A nanobody against D-aminoacyl-tRNA deacylase

The starting design was a 126-residue nanobody that laid its CDR3 loop along a strand of D-aminoacyl-tRNA deacylase from Streptococcus agalactiae serotype III. All structures and binding outcomes here were predicted by computer, not measured.

Target sequence: MKIIIQRVNQASVSIEDDVVGSIEKGLVLLVGIAPEDTTEDIAYAVRKITSMRIFSDDEGKMNLSIQDIKGSVLSISQFTLFADTKKGNRPAFTGAADPVKANQFYDIFNQELANHVSVETGQFGADMQVSLINDGPVTIVLDTKNK

Starting design: QVQLQESGGGLVQAGGSLRLSCAASGRTEDIANTGWYRQAPGKEREFVATIFSGGGTYYADSVKGRFTISRDNAKNTVYLQMNSLKPEDTAVYYCAAFTVTIEPGEETTITFKNYWGQGTQVTVSS

Folding the sequences together gives this model.
Amino acid sequence: MKIIIQRVNQASVSIEDDVVGSIEKGLVLLVGIAPEDTTEDIAYAVRKITSMRIFSDDEGKMNLSIQDIKGSVLSISQFTLFADTKKGNRPAFTGAADPVKANQFYDIFNQELANHVSVETGQFGADMQVSLINDGPVTIVLDTKNK
Amino acid sequence: QVQLQESGGGLVQAGGSLRLSCAASGRTEDIANTGWYRQAPGKEREFVATIFSGGGTYYADSVKGRFTISRDNAKNTVYLQMNSLKPEDTAVYYCAAFTVTIEPGEETTITFKNYWGQGTQVTVSS
Repeated sequence: MKIIIQRVNQASVSIEDDVVGSIEKGLVLLVGIAPEDTTEDIAYAVRKITSMRIFSDDEGKMNLSIQDIKGSVLSISQFTLFADTKKGNRPAFTGAADPVKANQFYDIFNQELANHVSVETGQFGADMQVSLINDGPVTIVLDTKNK
Repeated sequence: QVQLQESGGGLVQAGGSLRLSCAASGRTEDIANTGWYRQAPGKEREFVATIFSGGGTYYADSVKGRFTISRDNAKNTVYLQMNSLKPEDTAVYYCAAFTVTIEPGEETTITFKNYWGQGTQVTVSS
């Protein structure tokens, strides 16, 4: 799995101008499922996302997890991986899993994540508009194949 | 906005070859991947192949080893080389581009959108 993690003060996802998911303080996830992924990749990703200390405490130090702040996750399906088009960057990846596996594993990931934190989602495969207010910004790339 | 124009379809005998072209125009810098899909009469549209902006490729099992997707960046054109064609490859072939647009600011907007071509008919006779 590859997940782009963005710390936010607020985010929402809209489909055809209708908001279908919304969070306040928490994380936006752009979730990509690889062909070789297993449920162990999901378990690792859920553990890392829920336990990472990436939220600031009262002294401005990143000592708090999303659970500590009672934050929410906006999980967005990205069934394709893409590389930065900026010159000098190397593409690192094969494509995503086929749509059936990608949808199935994405659903399992969201269900497991929801056992720990509030989860809002978009719609798999839909045209989506994600609006967010960055907190920081703090951006983390989680790759379950490159620990 | 992205616009896609397919070409190269036609009638071919089984075992033959065709090359499909998909020319992109507009905001092509936002394209994360470009791919080919096909739809036979009475069937659902199915994935065929995709090429990512970074050059990685992915193929459906049904075409792996027979079809090759490639890109000419100078022409903003993606190709599907179809070899060893079979009657079951008969379909309308669609080019699709998946775009990601990021508008930074105090409020950042990320737009995920698919653009589709009009389709080109491929007919493989036995």

Binder residues Thr108, Ile110 and Phe112 made backbone hydrogen bonds with target Leu132, Val130 and Met128, like neighboring strands in a sheet. Binder Lys113 and Asn114 engaged target Asp127, while CDR2 rested on the target's loops. Numbering runs sequentially along each chain, and residues not marked as the target's belong to the binder.

The first step put leucine in place of Phe52 in CDR2 and valine in place of Glu107 in CDR3. Phe52 had rested on target Leu81, Thr94 and Gly95, and Glu107 on target Ser131 and Ile133. For predicted binding, the pair was beneficial, and the variant became the parent, the design on which further mutations were made. Leu52 lay against target Phe93, Thr94 and Gly95, while Val107 only grazed the strand. Leucine may have fitted the loop better, but neither mutation was tested alone.

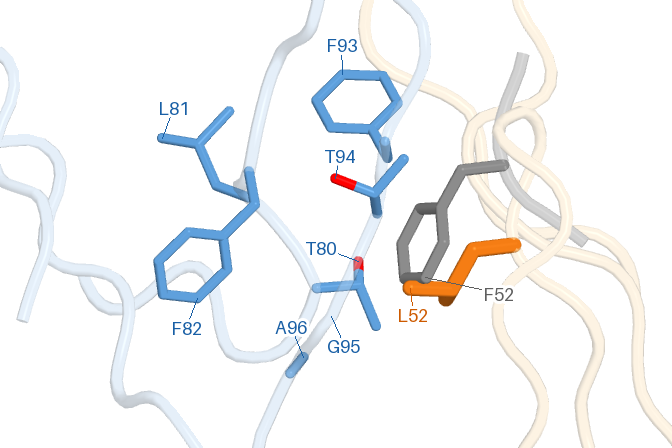
Leucine (new, orange) in place of Phe52 (old, gray), with target Leu81, Phe93, Thr94 and Gly95 (blue). In every panel, a dashed line is a polar contact in that particular model; the text goes by what most predictions agree on, which may be fewer bonds.

Next came leucine in place of Asn33 in CDR1, with isoleucine in place of Val100 and valine in place of Ile102 in CDR3. Asn33 had touched target Thr80, and Val100 target Phe93; Ile102 had no steady partner. The modelled interaction was essentially undisturbed, and the parent stayed. In a shifted pose, Leu33 met target Phe79, Phe93 and Thr94. Framework Tyr37 gained hydrogen bonds to the target backbone as CDR2 lost its own, perhaps an even trade.

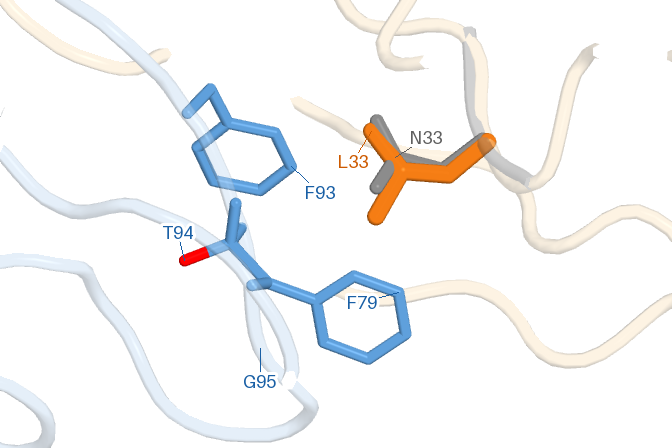
Leucine in place of Asn33, the old binder laid onto the new pose, with target Phe79, Phe93 and Thr94.

Threonine was then tried in place of Glu106, a CDR3 residue that brushed target Leu132, Ile133 and Asn134. Predicted affinity improved slightly, and the mutation was kept. Thr106 remained at the fringe, and the contacts did not explain the gain.

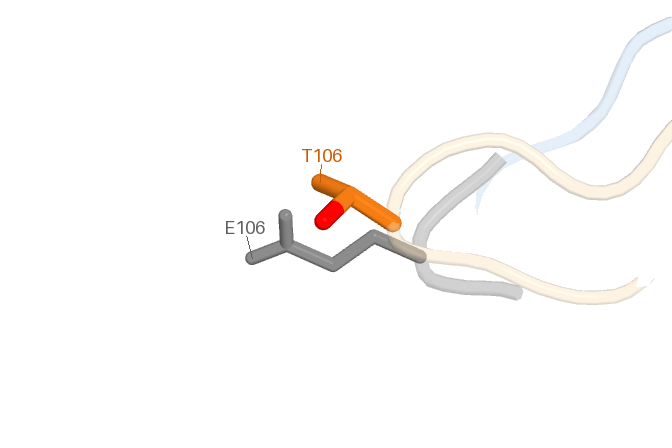
Threonine in place of Glu106, with no target residue close enough to draw.

The fourth step put aspartate in place of Glu29, which grazed target Arg90, and tryptophan in place of Leu52, which had no steady contact in this parent. All told, the variant was predicted to bind more weakly and was dropped. Asp29 had no steady partner, and Trp52 reached target Phe79, Gly95 and Ala96. The pose moved, and Thr108 lost its hydrogen bond to target Asn134, possibly the price of accommodating the large ring.

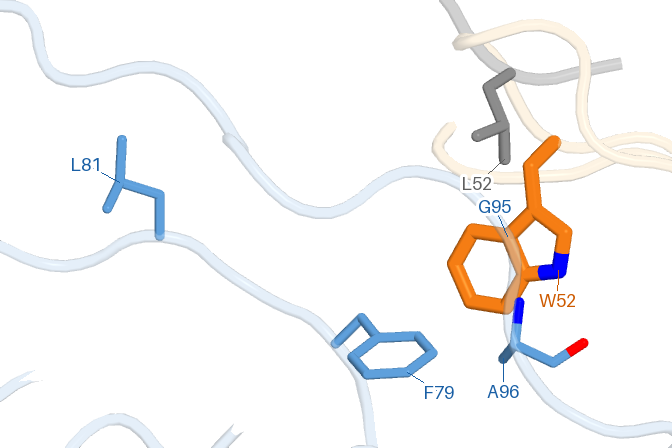
Tryptophan in place of Leu52, with target Phe79, Gly95 and Ala96.

Glutamate in place of Ala32 altered a CDR1 position with no steady contact. Computed binding was on par with that of the parent, which was retained. Glu32 lay against target Thr80 and Phe82, where the cost of drawing a charge away from water may have offset the added packing.

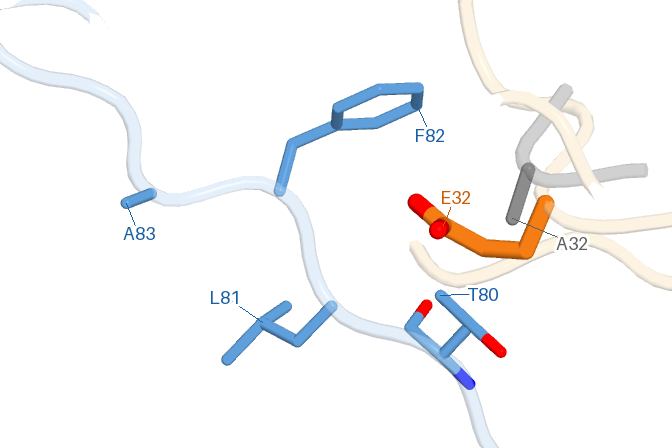
Glutamate in place of Ala32, with target Thr80 and Phe82.

The sixth step tested only isoleucine in place of Val100, which here lacked a steady partner. As far as predicted binding went, it was neutral and was not kept. Ile100 reached target Phe93, but Lys113 lost its salt bridge to target Asp127, and the two effects may have cancelled.

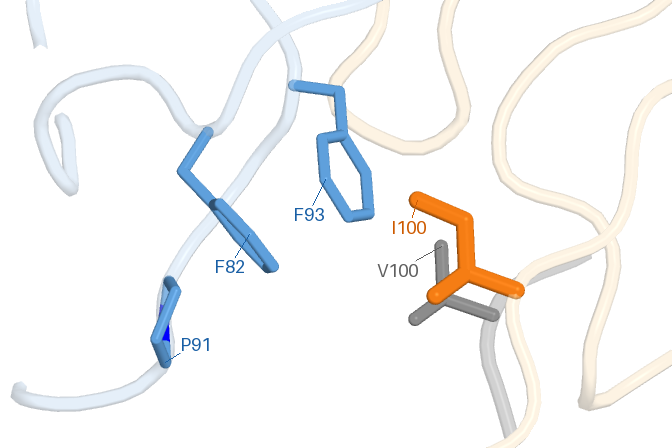
Isoleucine in place of Val100, with target Phe82, Pro91 and Phe93.

Tyrosine in place of Ala32, phenylalanine in place of Asn33 and valine in place of Ile102 came together. Ala32 had been free, Asn33 against target Thr80, and Ile102 against target Arg90 and Pro91. These mutations undermined the modelled interaction and were discarded. Tyr32 nevertheless hydrogen-bonded to the backbone of target Phe79 and Thr80, Phe33 met target Phe79, and Val102 touched target Ala83. Framework Phe47 left target Pro99. Two adjacent rings may have crowded the site, though the contacts gave no clear cause.

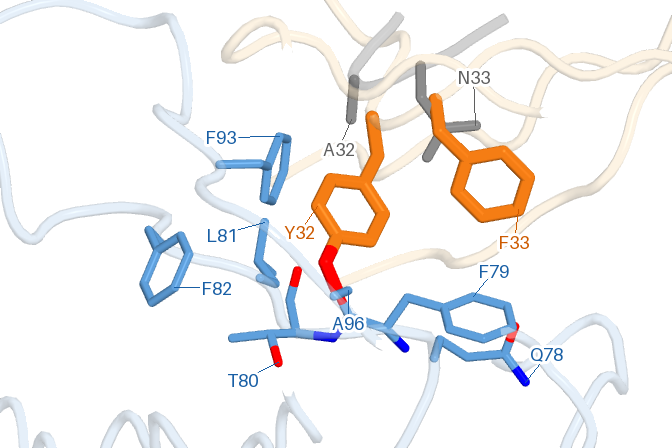
Tyrosine in place of Ala32 and phenylalanine in place of Asn33, with target Phe79, Thr80 and Phe93.

Arginine was next put in place of the still unengaged Ala32. Expected affinity held steady, and the parent stood. Arg32 leaned on target Phe93 but approached target Arg90, so repulsion between like charges may have consumed any benefit.

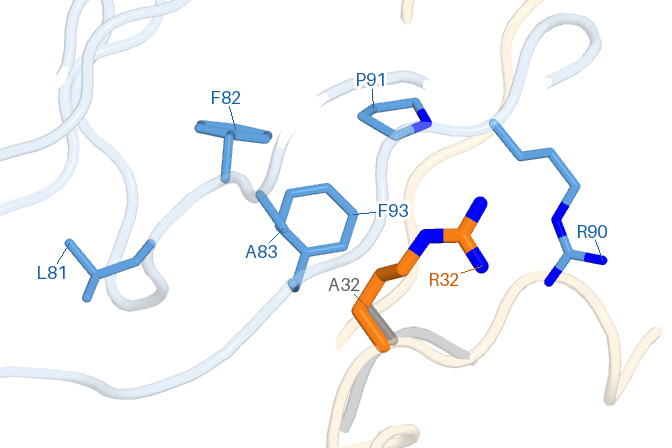
Arginine in place of Ala32, with target Arg90 and Phe93.

The ninth step put arginine in place of Phe98, near the start of CDR3, where the ring had rested on target Gln78. The variant was predicted to bind more strongly and became the parent. Arg98 hydrogen-bonded to target Gln78 and to the backbone of target Gly125 and Ala126, and Asn114 also gained a bond to that glycine. Arginine's long side chain ends in several hydrogen-bond donors, which probably satisfied backbone carbonyls as a phenyl ring could not.

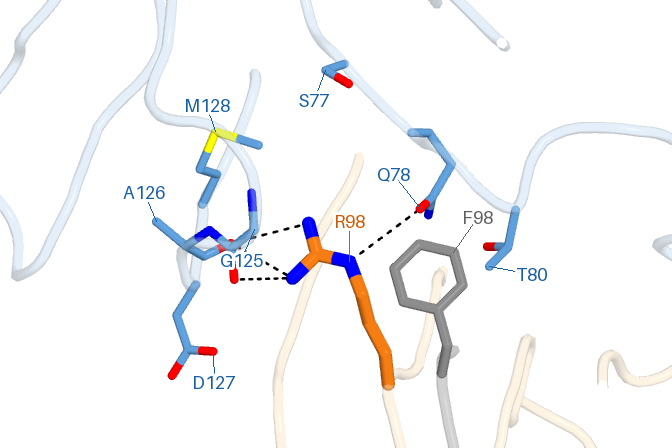
Arginine in place of Phe98, with target Gln78, Gly125 and Ala126.

Isoleucine in place of Thr109 changed a residue of the paired strand that lay against target Gln129. Predicted binding matched the parent's, and threonine stayed. Ile109 met the same glutamine, suggesting that either branched side chain served and the hydroxyl was dispensable.

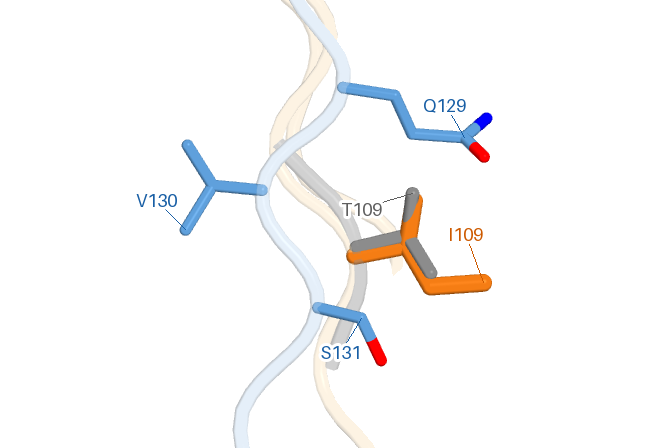
Isoleucine in place of Thr109, with target Gln129, Val130 and Ser131.

Further along, tyrosine went in place of Thr111, which skimmed target Met128 and Gln129. For computed binding the mutation was neutral, and it was set aside. Tyr111 settled on target Gln129 as Thr109 lost that contact, apparently exchanging one interaction for another.

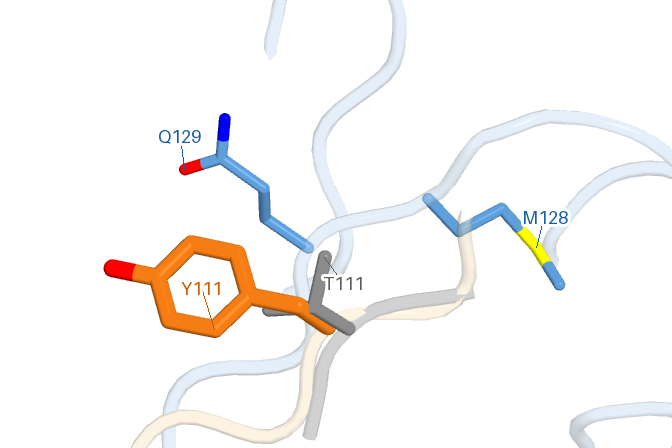
Tyrosine in place of Thr111, with target Met128 and Gln129.

The twelfth step put isoleucine in place of both Leu52, then against target Thr80, Phe93 and Thr94, and Val100, which grazed target Gln78. The predicted interaction was undisturbed, and the parent remained. Ile52 covered target Phe93 through Gly95, and Ile100 met target Gln78 and Phe93. This surface seemed to tolerate similar aliphatic shapes.

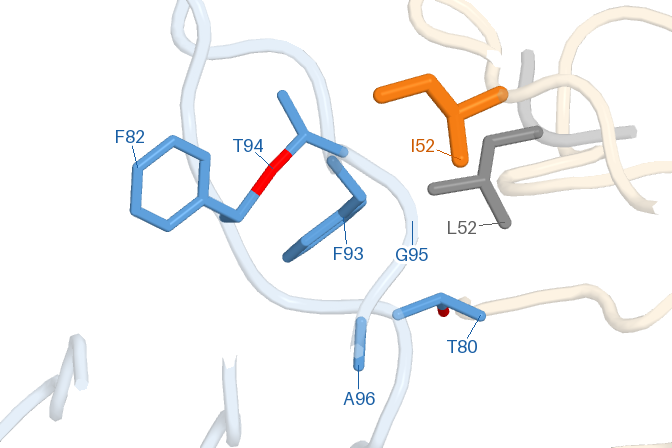
Isoleucine in place of Leu52, with target Phe93, Thr94 and Gly95.

Then came glutamate in place of Ala32, with valine in place of both Asn33 and Glu103. In this parent Ala32 touched target Phe93 and Asn33 target Thr80, while Glu103 had no steady partner. Predicted affinity improved, and all three were carried forward. The pose shifted, leaving Glu32 against target Phe79, Val33 just reaching target Leu81, and Val103 free. These sparse contacts did not explain the gain, and no single mutation could be credited; Glu32 alone had been neutral in an earlier parent.

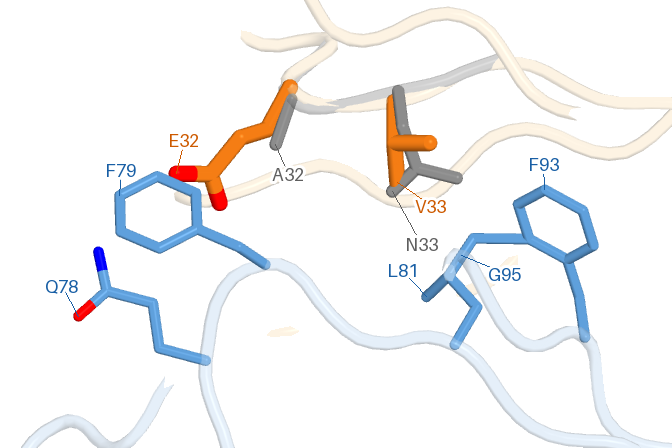
Glutamate in place of Ala32 and valine in place of Asn33, the old binder laid onto the new pose, with target Phe79 and Leu81.

Serine was tried in place of Arg98, which was bonded to the backbone of target Gly125 and Ala126. All told, the variant was expected to bind more weakly, so arginine stayed. In a shifted pose, Ser98 touched target Leu81 instead, and Asn114 lost its bond to target Gly125. Serine was presumably too short: the site appeared to need reach as well as polarity.

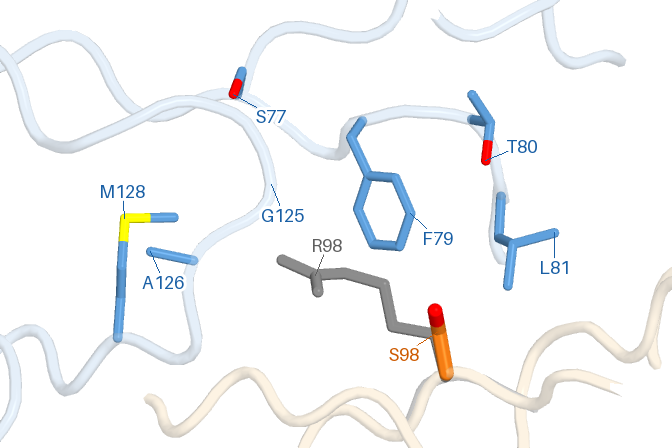
Serine in place of Arg98, with target Leu81, Gly125 and Ala126.

The fifteenth step put tryptophan in place of both Glu32 and Thr108, and aspartate in place of Ile110. Glu32 had touched target Phe79, Thr108 had bonded to target Leu132 and Asn134, and Ile110 had paired with target Val130. Predicted binding was far weaker than that of the parent, which was kept. The variant could not be placed reliably, so its contacts were unknown. Replacing two strand-favoring, beta-branched residues with a bulky ring and a charge may have disrupted the pairing, though Trp32 could also have contributed.

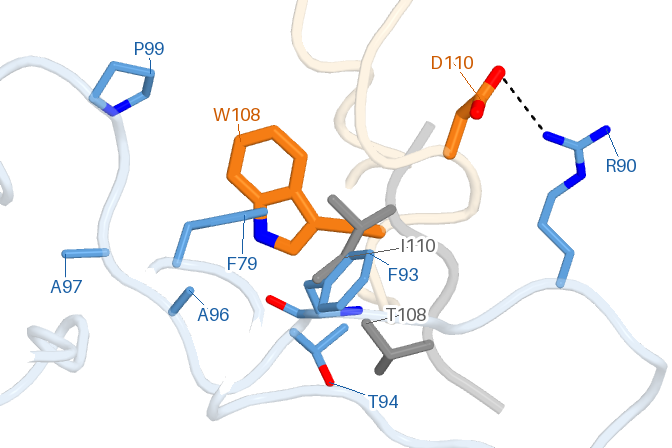
Tryptophan in place of Thr108 and aspartate in place of Ile110, the old binder laid onto the new pose, with target Phe79, Arg90 and Phe93.

Glutamate in place of Thr106 restored the original residue where threonine brushed target Leu132 and Ile133. As far as predicted binding went, this was neutral, and threonine stayed. The pose shifted, but Glu106 made the same faint contacts, suggesting that threonine's earlier slight advantage depended on context.

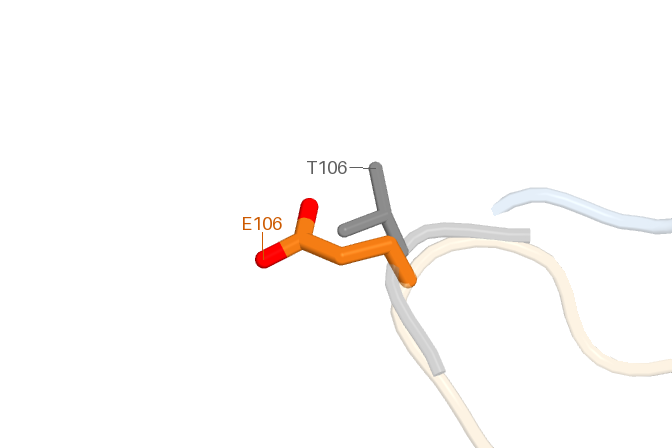
Glutamate in place of Thr106, with no target residue close enough to draw.

The best design was that of the thirteenth step, predicted to bind far better than the start and with a confidently modelled interface. It carried Glu32, Val33, Leu52, Arg98, Val103, Thr106 and Val107.

Final design: QVQLQESGGGLVQAGGSLRLSCAASGRTEDIEVTGWYRQAPGKEREFVATILSGGGTYYADSVKGRFTISRDNAKNTVYLQMNSLKPEDTAVYYCAARTVTIVPGTVTTITFKNYWGQGTQVTVSS

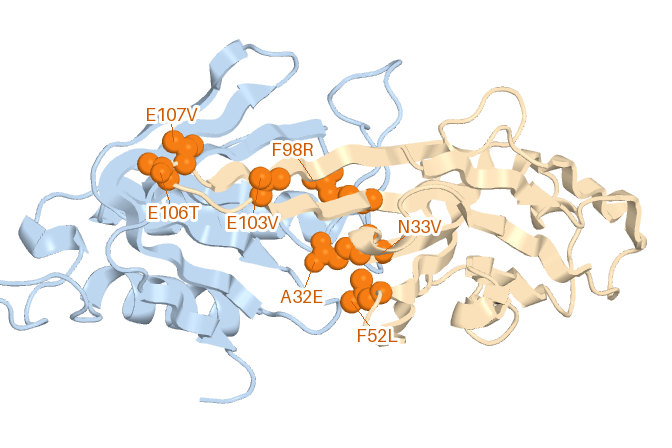
The final complex, target pale blue and binder pale orange, with side chains that differ from the start as orange spheres.

The predictions favored a CDR3 strand paired with target Met128, Val130 and Leu132, with beta-branched residues at 108 and 110, the Phe112 ring against target Ile76 and Met128, and Lys113 and Asn114 beside target Asp127. The clearest single preference was a long hydrogen-bond donor at 98, where arginine reached the backbone of target Gly125 and Ala126. Aromatic Tyr37, Phe47 and Tyr58 covered the target surface from Phe93 to Pro99, and a medium aliphatic residue suited position 52. Extra hydrophobic bulk at 100, 109 or 111 brought no predicted gain. The predictions disfavored a short side chain at 98 and, though only in combined mutations, large aromatics at 32, 33 or 52, bulk at 108 and charge at 110.